The target is a bacterial LysR substrate-binding domain-containing protein.

Target sequence: MDFRTYRELALTAEPGWGIAFLKQHKYEIYHQTLYWLMDTGLHISKDELYVEQLAGCDIIFCRLHPFRLESFLRSQDIPLYKSDSESRWVLPQPILPYHYRRWRASLIMTSRIQIISAPLMVKR

Starting nanobody, numbered sequentially along the chain: QVQLQQSGGGLVQAGGSLRLSCAASGRGFSGRNTGWFRQAPGKEREFVGGINRLLDTITYADSVRGRFTISRDDAKATVYLQMNSLKPEDTAVYYCATGPSALPVGDERDMRIWGQGTQVTVSS

The predicted pose of the binder on its target:
Amino acid sequence: MDFRTYRELALTAEPGWGIAFLKQHKYEIYHQTLYWLMDTGLHISKDELYVEQLAGCDIIFCRLHPFRLESFLRSQDIPLYKSDSESRWVLPQPILPYHYRRWRASLIMTSRIQIISAPLMVKR
Amino acid sequence: QVQLQQSGGGLVQAGGSLRLSCAASGRGFSGRNTGWFRQAPGKEREFVGGINRLLDTITYADSVRGRFTISRDDAKATVYLQMNSLKPEDTAVYYCATGPSALPVGDERDMRIWGQGTQVTVSS
Repeated sequence: MDFRTYRELALTAEPGWGIAFLKQHKYEIYHQTLYWLMDTGLHISKDELYVEQLAGCDIIFCRLHPFRLESFLRSQDIPLYKSDSESRWVLPQPILPYHYRRWRASLIMTSRIQIISAPLMVKR
Repeated sequence: QVQLQQSGGGLVQAGGSLRLSCAASGRGFSGRNTGWFRQAPGKEREFVGGINRLLDTITYADSVRGRFTISRDDAKATVYLQMNSLKPEDTAVYYCATGPSALPVGDERDMRIWGQGTQVTVSS
């Protein structure tokens, strides 16, 4: 397993779960979990989205104030299981791989068109 | 889950106006893309216009640009299609649809939920 594959697994929750990582007082939400939020209708503005190149892989995430995720999940009647470094919830339905891949490709394309106006974000 | 209810179609003389409504029920309307599509008898369904919620942009097909206007009312969870200067070739069943933001609004394959359709007939 190469480094890219291992890192993608570390950022992806187990099948059937969403995950949000707590970093510097905000949630960071990646990849399939982020897709599920946007597909379910949480409004994410382009200023809250980031695409970072790491070892030849596009890493897609958003940063949200915890209240926004927590309020949205409450409105969906979804319990949130919080810990010191992350929060998790059970997804009501599986994420269809074709739908995720189309969303991922479109978002990466959109970010490249907007790159002139977007600052480079260093993520740690 | 979101459900879409359409209204506002009918018969109108060429040069006239109609406003179509697409009211969403359920959760998650505000963060999703909305598209309008139409299908004339014997033709394939075509994109009319739509709202990209990631970019907050509205896009129109060339055939309707300048004559049709799309707007949103978030309080009523409703999207409108204002059709002015109607022509006989605008005669079709009009559909609204929603899908995740960050996908293109002009590809019907990216839409997840569809309204029931509204007949618009423009007489000469």

All structures and binding effects described here are predicted by computation rather than measured in a laboratory.

## Trial 1: position 102

Q: Is this binder improved by changing A to L at position 102?

A: It appears not; predicted binding worsens sharply, and the start remains the running best. In CDR3, A102 rests against target L107 while its backbone hydrogen-bonds to target S106. With leucine, the complex cannot be modelled reliably, suggesting little room beside this helix.

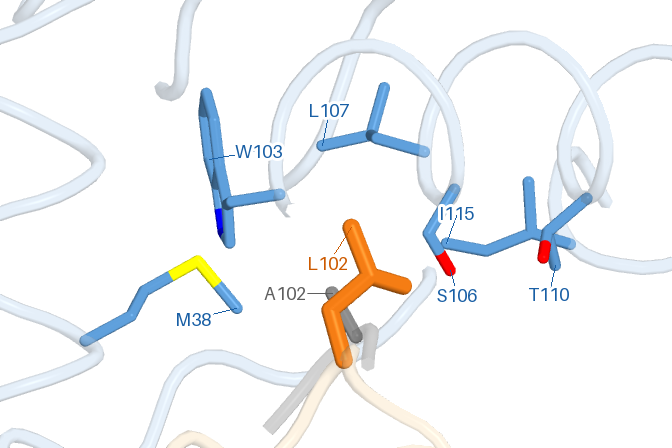
A to L at position 102 near target S106 and L107, with the old side chain gray, the new one orange and target residues blue. These views use one predicted model apiece and draw its polar contacts as dashes; only those that persist from model to model count as bonds in the text.

## Trial 2: position 31

Q: What's the likely effect of G to T at position 31?

A: Likely a large loss in binding, so G31 stays. This CDR1 glycine forms a backbone-to-backbone hydrogen bond with target G41. Threonine leaves no dependable binding geometry, perhaps because its branched side chain obstructs that close approach.

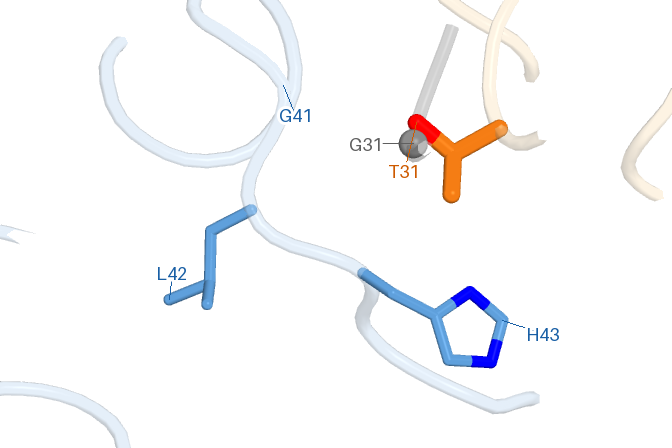
G to T at position 31, with target G41, L42 and H43.

## Trial 3: position 100

Q: Is P to A at position 100 a gain-of-affinity substitution?

A: No, predicted affinity is about the same, and the edit is not kept. Both residues sit against target D39 from CDR3, so the proline ring seems dispensable. Binder R112 gains a salt bridge to D39, without evident benefit.

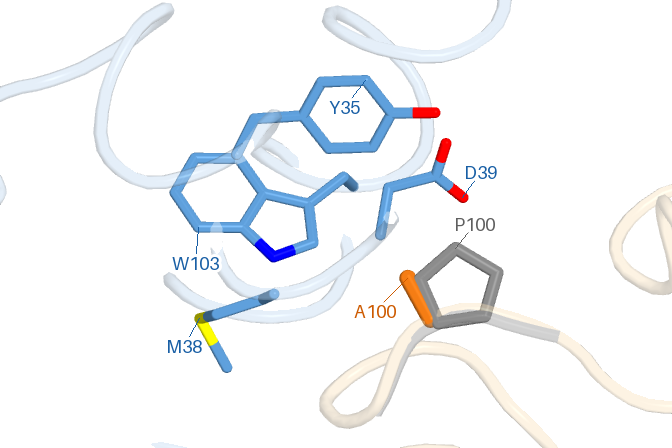
P to A at position 100, with target Y35, M38, D39 and W103.

## Trial 4: position 28

Q: Is this binder improved by changing G to L at position 28?

A: It appears not; predicted binding hardly changes, and G28 stays. This CDR1 glycine only grazes target T40, G41 and Q76. Leucine settles against T40, but that polar partner may offer a hydrophobic side chain little reward.

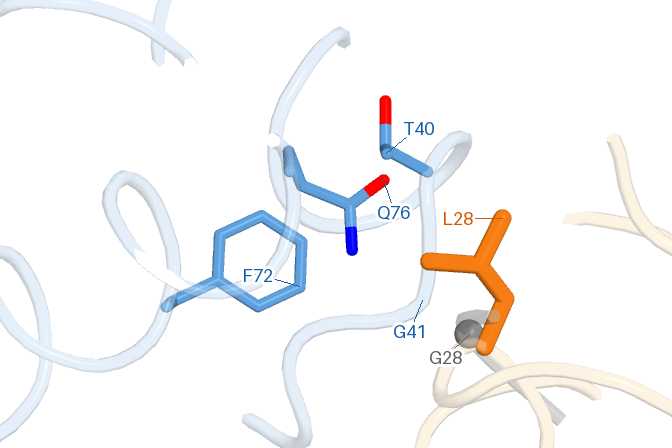
G to L at position 28, with target T40, G41 and Q76.

## Trial 5: position 31

Q: What's the likely effect of G to Y at position 31?

A: Likely a large loss in binding, and the edit is dropped. Where glycine bonds to the backbone of target G41, tyrosine gives no credible complex. Threonine does the same, which suggests that this spot needs glycine's tiny size or backbone freedom.

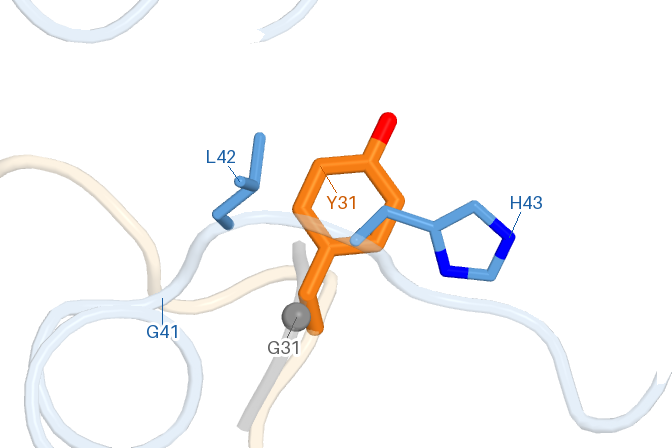
G to Y at position 31, with target G41, L42 and H43.

## Trial 6: position 103

Q: Is L to R at position 103 a gain-of-affinity substitution?

A: No, it reduces predicted affinity and is discarded. In CDR3, L103 lies against target R102 and W103. Arginine keeps both contacts, reaches target S106 and hydrogen-bonds to the backbone of R102, while binder R112 gains a salt bridge to target D39. Repulsion between the new positive charge and R102 plausibly outweighs these additions.

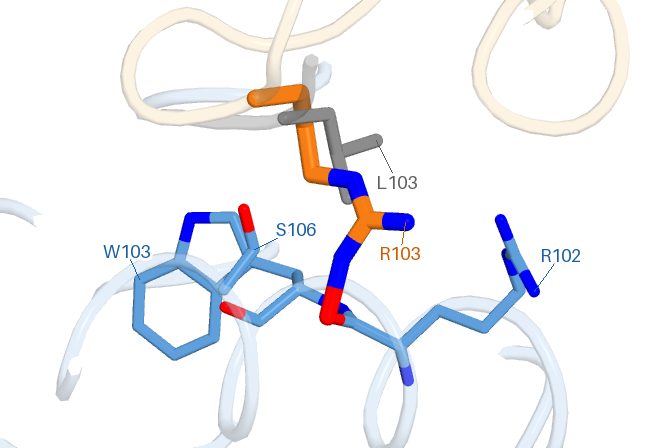
L to R at position 103, with target R102, W103 and S106.

## Trial 7: positions 53 and 110

Q: Is this binder improved by changing R to H at position 53 and D to Y at position 110?

A: It appears not; predicted binding worsens greatly, and neither edit is kept. R53 in CDR2 leans on target H43, and D110 in CDR3 forms a salt bridge with target R102. The variant has no trustworthy placement. Removing the acid is a plausible cause, but either edit could be responsible.

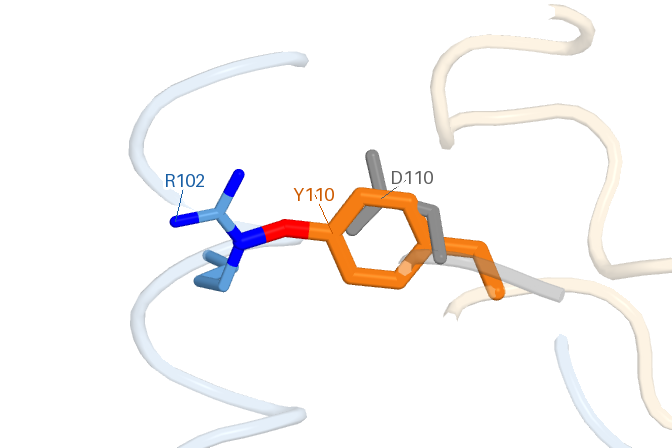
D to Y at position 110, with target R102.

## Trial 8: position 112

Q: What's the likely effect of R to T at position 112?

A: Likely a loss in binding, so R112 stays. This CDR3 arginine lies against target H99 and hydrogen-bonds to it. Threonine, apparently too short, only brushes H99 and target D39. Elsewhere, binder A102 gains contact with target W103, while binder L55 loses target T110.

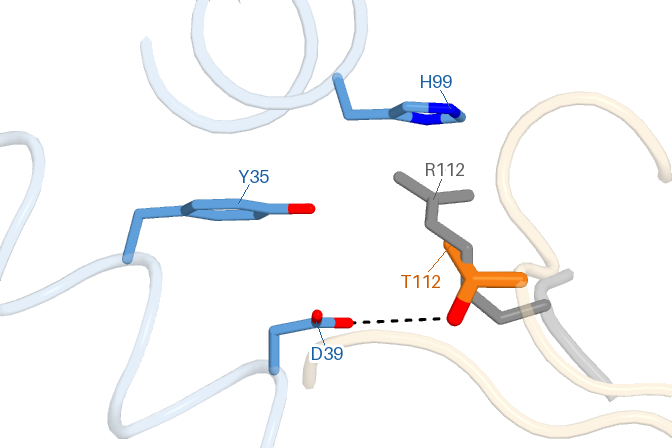
R to T at position 112, with target Y35, D39 and H99.

## Trial 9: position 100

Q: Is P to V at position 100 a gain-of-affinity substitution?

A: Yes, predicted affinity improves, and this becomes the running best. Proline contacts target D39, whereas valine nestles among Y35, M38, D39 and W103, a largely hydrophobic patch suited to its branched side chain. Binder R112 also gains its salt bridge to D39. Since alanine brings that bridge without benefit, the fuller packing is the likelier explanation.

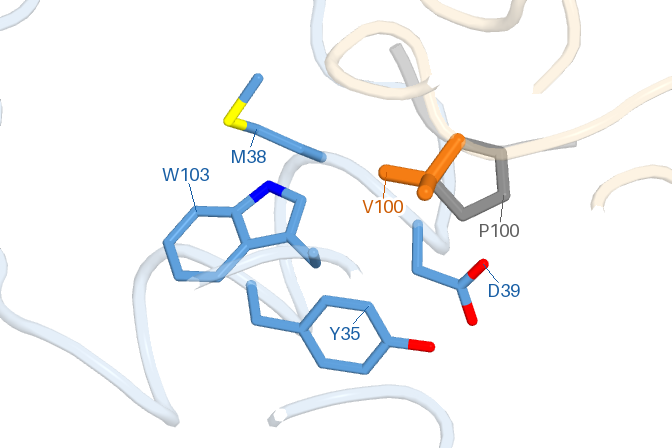
P to V at position 100, with target Y35, M38, D39 and W103.

## Trial 10: positions 30 and 112

Q: Is this binder improved by changing S to T at position 30 and R to Q at position 112?

A: It appears not; predicted binding worsens, and both edits are dropped. Either residue at CDR1 position 30 merely skims target G41. R112 now hydrogen-bonds to target Y35, pairs with D39 and contacts H99, while neutral glutamine only grazes Y35 and D39. Those losses are the likelier cause, consistent with trial 8, though the edits are not separated.

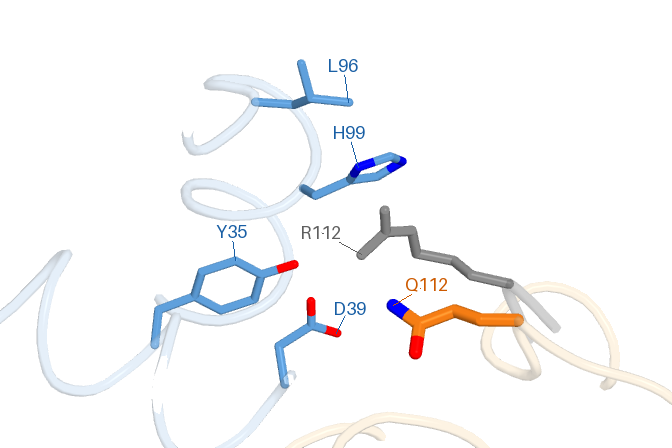
R to Q at position 112, with target Y35, D39 and H99.

## Trial 11: positions 28 and 53

Q: What's the likely effect of G to A at position 28 with R to S at position 53?

A: Likely a loss in binding, so neither is kept. Alanine turns a faint contact with target G41 into a firmer one. However, R53 in the running best hydrogen-bonds to target H43 through both backbone and side chain, and serine scarcely reaches it. Binder R27 also loses target Q76 and its salt bridge to target D77. Either edit may contribute.

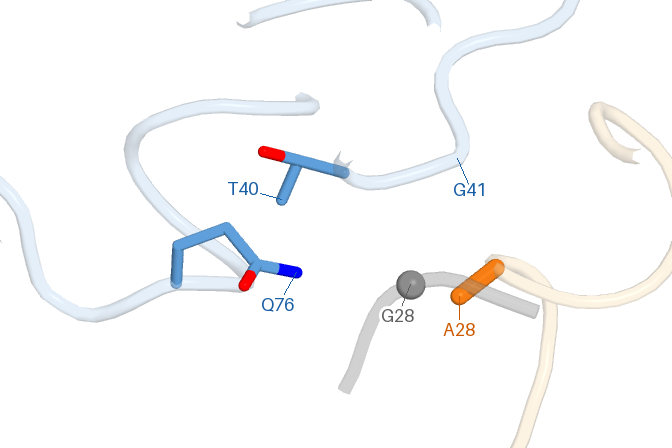
G to A at position 28, with target T40, G41 and Q76.

## Trial 12: positions 56 and 101

Q: Is D to W at position 56, paired with S to A at position 101, a gain-of-affinity change?

A: No, the pair reduces predicted affinity and is set aside. In CDR2, tryptophan presses against target H43, which D56 only grazes, and binder R53 loses its backbone hydrogen bond there. CDR3 position 101 stays in faint contact with target M38. The bulky ring may disturb the fit around H43, but its effect is not isolated.

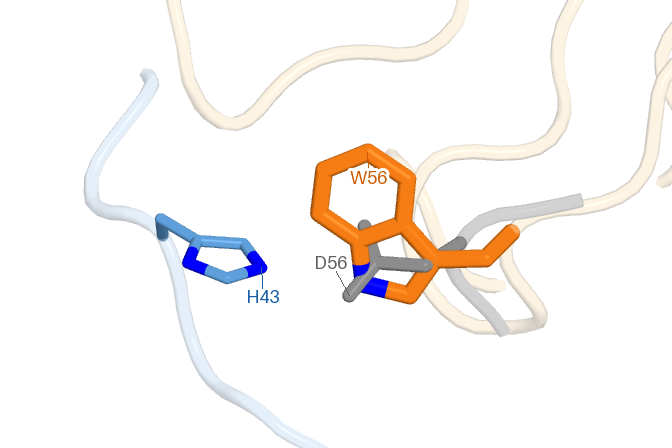
D to W at position 56, with target H43.

## Trial 13: positions 53 and 56

Q: Is this binder improved by changing R to Y at position 53 and D to N at position 56?

A: It appears not; predicted binding falls steeply, and the running best stands. Tyrosine gives up arginine's hydrogen bonds and close contact with target H43, and asparagine makes no lasting contact. Binder G31 also loses its backbone bond to target G41, suggesting that the pair unsettles the grip on this whole target loop.

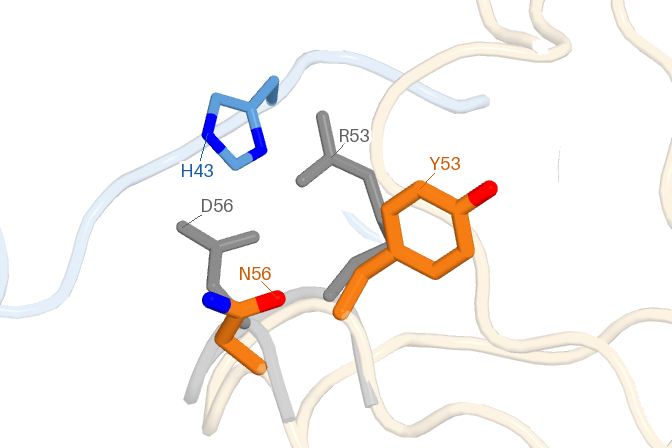
R to Y at position 53 and D to N at position 56, with target H43.

## Trial 14: position 103

Q: What's the likely effect of L to T at position 103?

A: Likely a gain in binding, making a new running best with V100 and T103. Threonine keeps leucine's contact with target W103 but releases target R102, which binder R109 now lies against despite their like charges. Binder A102 loses its backbone bond to target S106. These contacts do not readily explain the gain, though a small, neutral residue may suit the space beside R102.

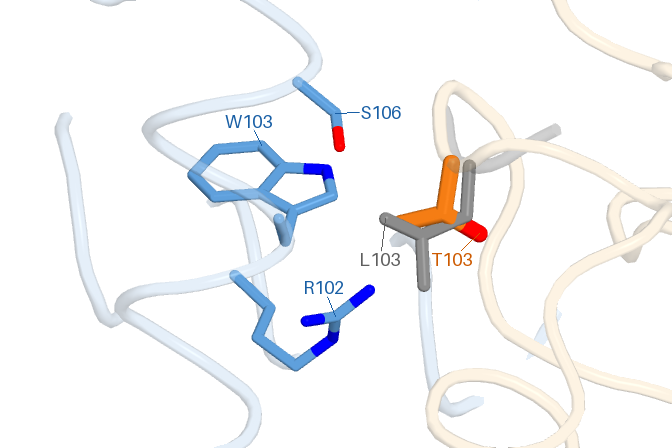
L to T at position 103, with target R102, W103 and S106.

## Trial 15: positions 101 and 102

Q: Is S to A at position 101, paired with A to G at position 102, a gain-of-affinity change?

A: Yes, predicted affinity improves, and both edits join the running best. Position 101 still only brushes target M38 and W103, now also L107. Glycine gives up alanine's firm contact with L107, which binder L54 takes up as it leaves target L49. Binder R27 loses a hydrogen bond to target S75. Smaller side chains may let the binder settle closer to the helix, but neither edit can be credited alone.

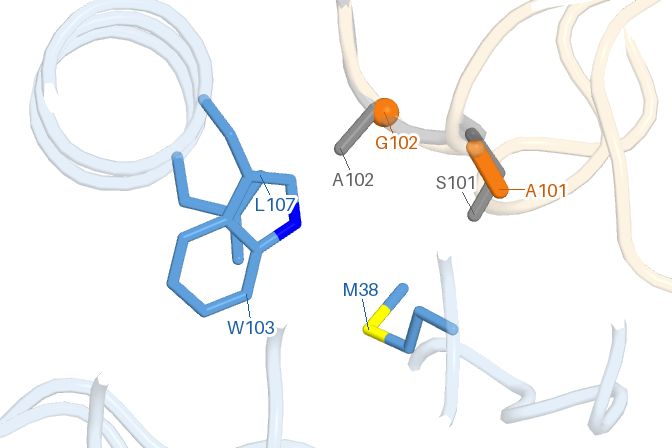
S to A at position 101 and A to G at position 102, with target M38, W103 and L107.

## Trial 16: position 53

Q: Is this binder improved by changing R to K at position 53?

A: It appears not; predicted binding is about the same, so R53 stays. Lysine loses the hydrogen bonds to target H43 and hardly contacts it, while binder R27 regains target S75 and binder L54 regains target L49. Those contacts may compensate, or a long, positive side chain may matter more than the bonds themselves.

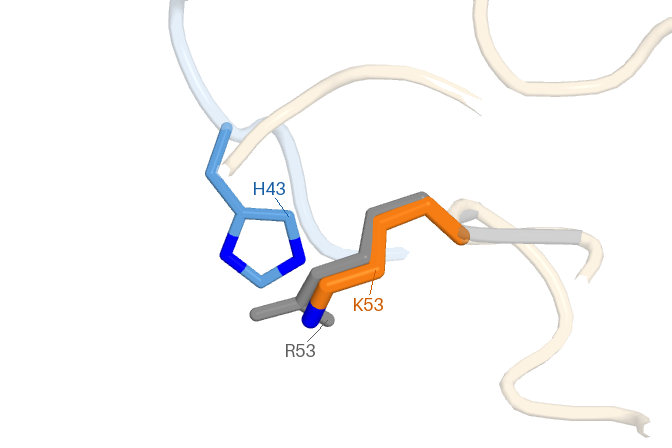
R to K at position 53, with target H43.

## Trial 17: position 102

Q: What's the likely effect of G to D at position 102?

A: Likely a large loss in binding, so G102 stays. Glycine lightly touches target S106 and L107. Aspartate pushes against S106, and binder L54 shifts from L107 back to target L49. As with leucine, crowding is a reasonable inference, perhaps compounded here by partly burying a charge.

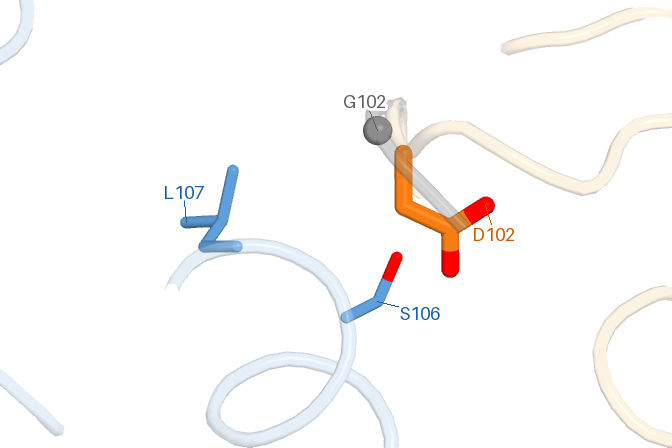
G to D at position 102, with target S106 and L107.

## Trial 18: positions 100 and 109

Q: Is V to K at position 100, paired with R to D at position 109, a gain-of-affinity change?

A: No, it greatly reduces predicted affinity, and both edits are rejected. V100 fits among target Y35, M38, D39 and W103, while R109 in CDR3 sits against target R102. No reliable complex emerges. Although aspartate could complement R102, lysine probably suits the hydrophobic patch poorly; the pairing leaves the cause unresolved.

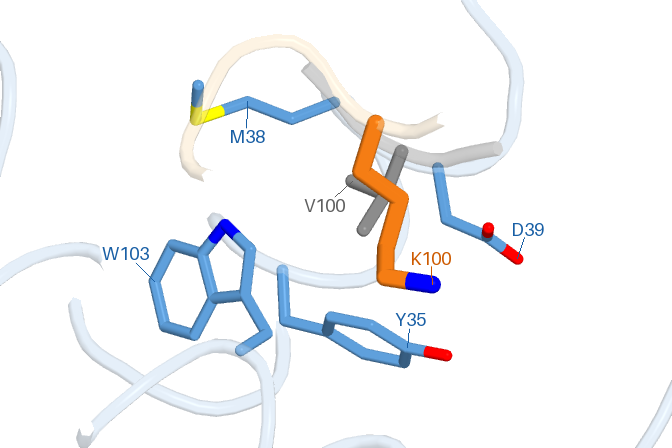
V to K at position 100, with target Y35, M38, D39 and W103.

## The overall best

The design from trial 15 carries V100, A101, G102 and T103. It is predicted to bind far better than the start, with a confidently modelled interface.

Final sequence: QVQLQQSGGGLVQAGGSLRLSCAASGRGFSGRNTGWFRQAPGKEREFVGGINRLLDTITYADSVRGRFTISRDDAKATVYLQMNSLKPEDTAVYYCATGVAGTPVGDERDMRIWGQGTQVTVSS

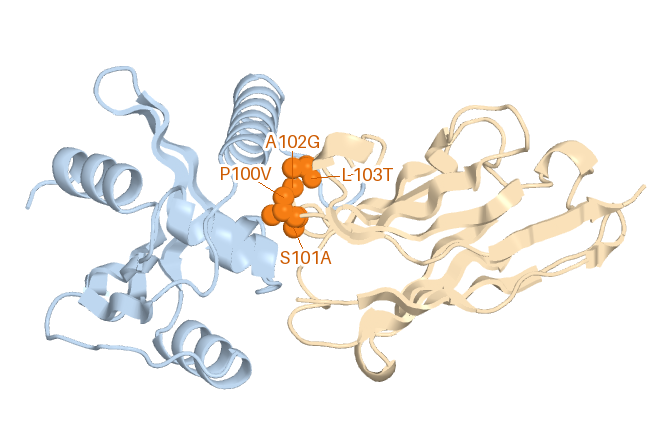
The final complex, with the target pale blue, the binder pale orange and side chains that differ from the start as orange spheres.

## What this target wants

The predictions favor a compact CDR3 against the target's helices. Binder position 100 suits a branched hydrophobic residue such as valine, which reaches target Y35, M38, D39 and W103. Alanine and glycine are favored as a pair at 101 and 102, and threonine at 103 beside target W103.

Charged residues surround this core. Binder R32 and R112 pair with target D39, and R112 also reaches target H99. Binder D107 and D110 pair with target R102, although R32, D107 and D110 are never edited alone. Along the target's loop, the predictions favor glycine at binder position 31 against G41, and arginine or lysine at 53 near H43. Binder L54 adds contact with target S45, K46 and L107.

The models disfavor replacing binder G31, putting leucine or aspartate at 102, placing arginine at 103, and shortening R112 to a neutral residue. Extra contact alone, as with leucine at 28, does not ensure better predicted binding.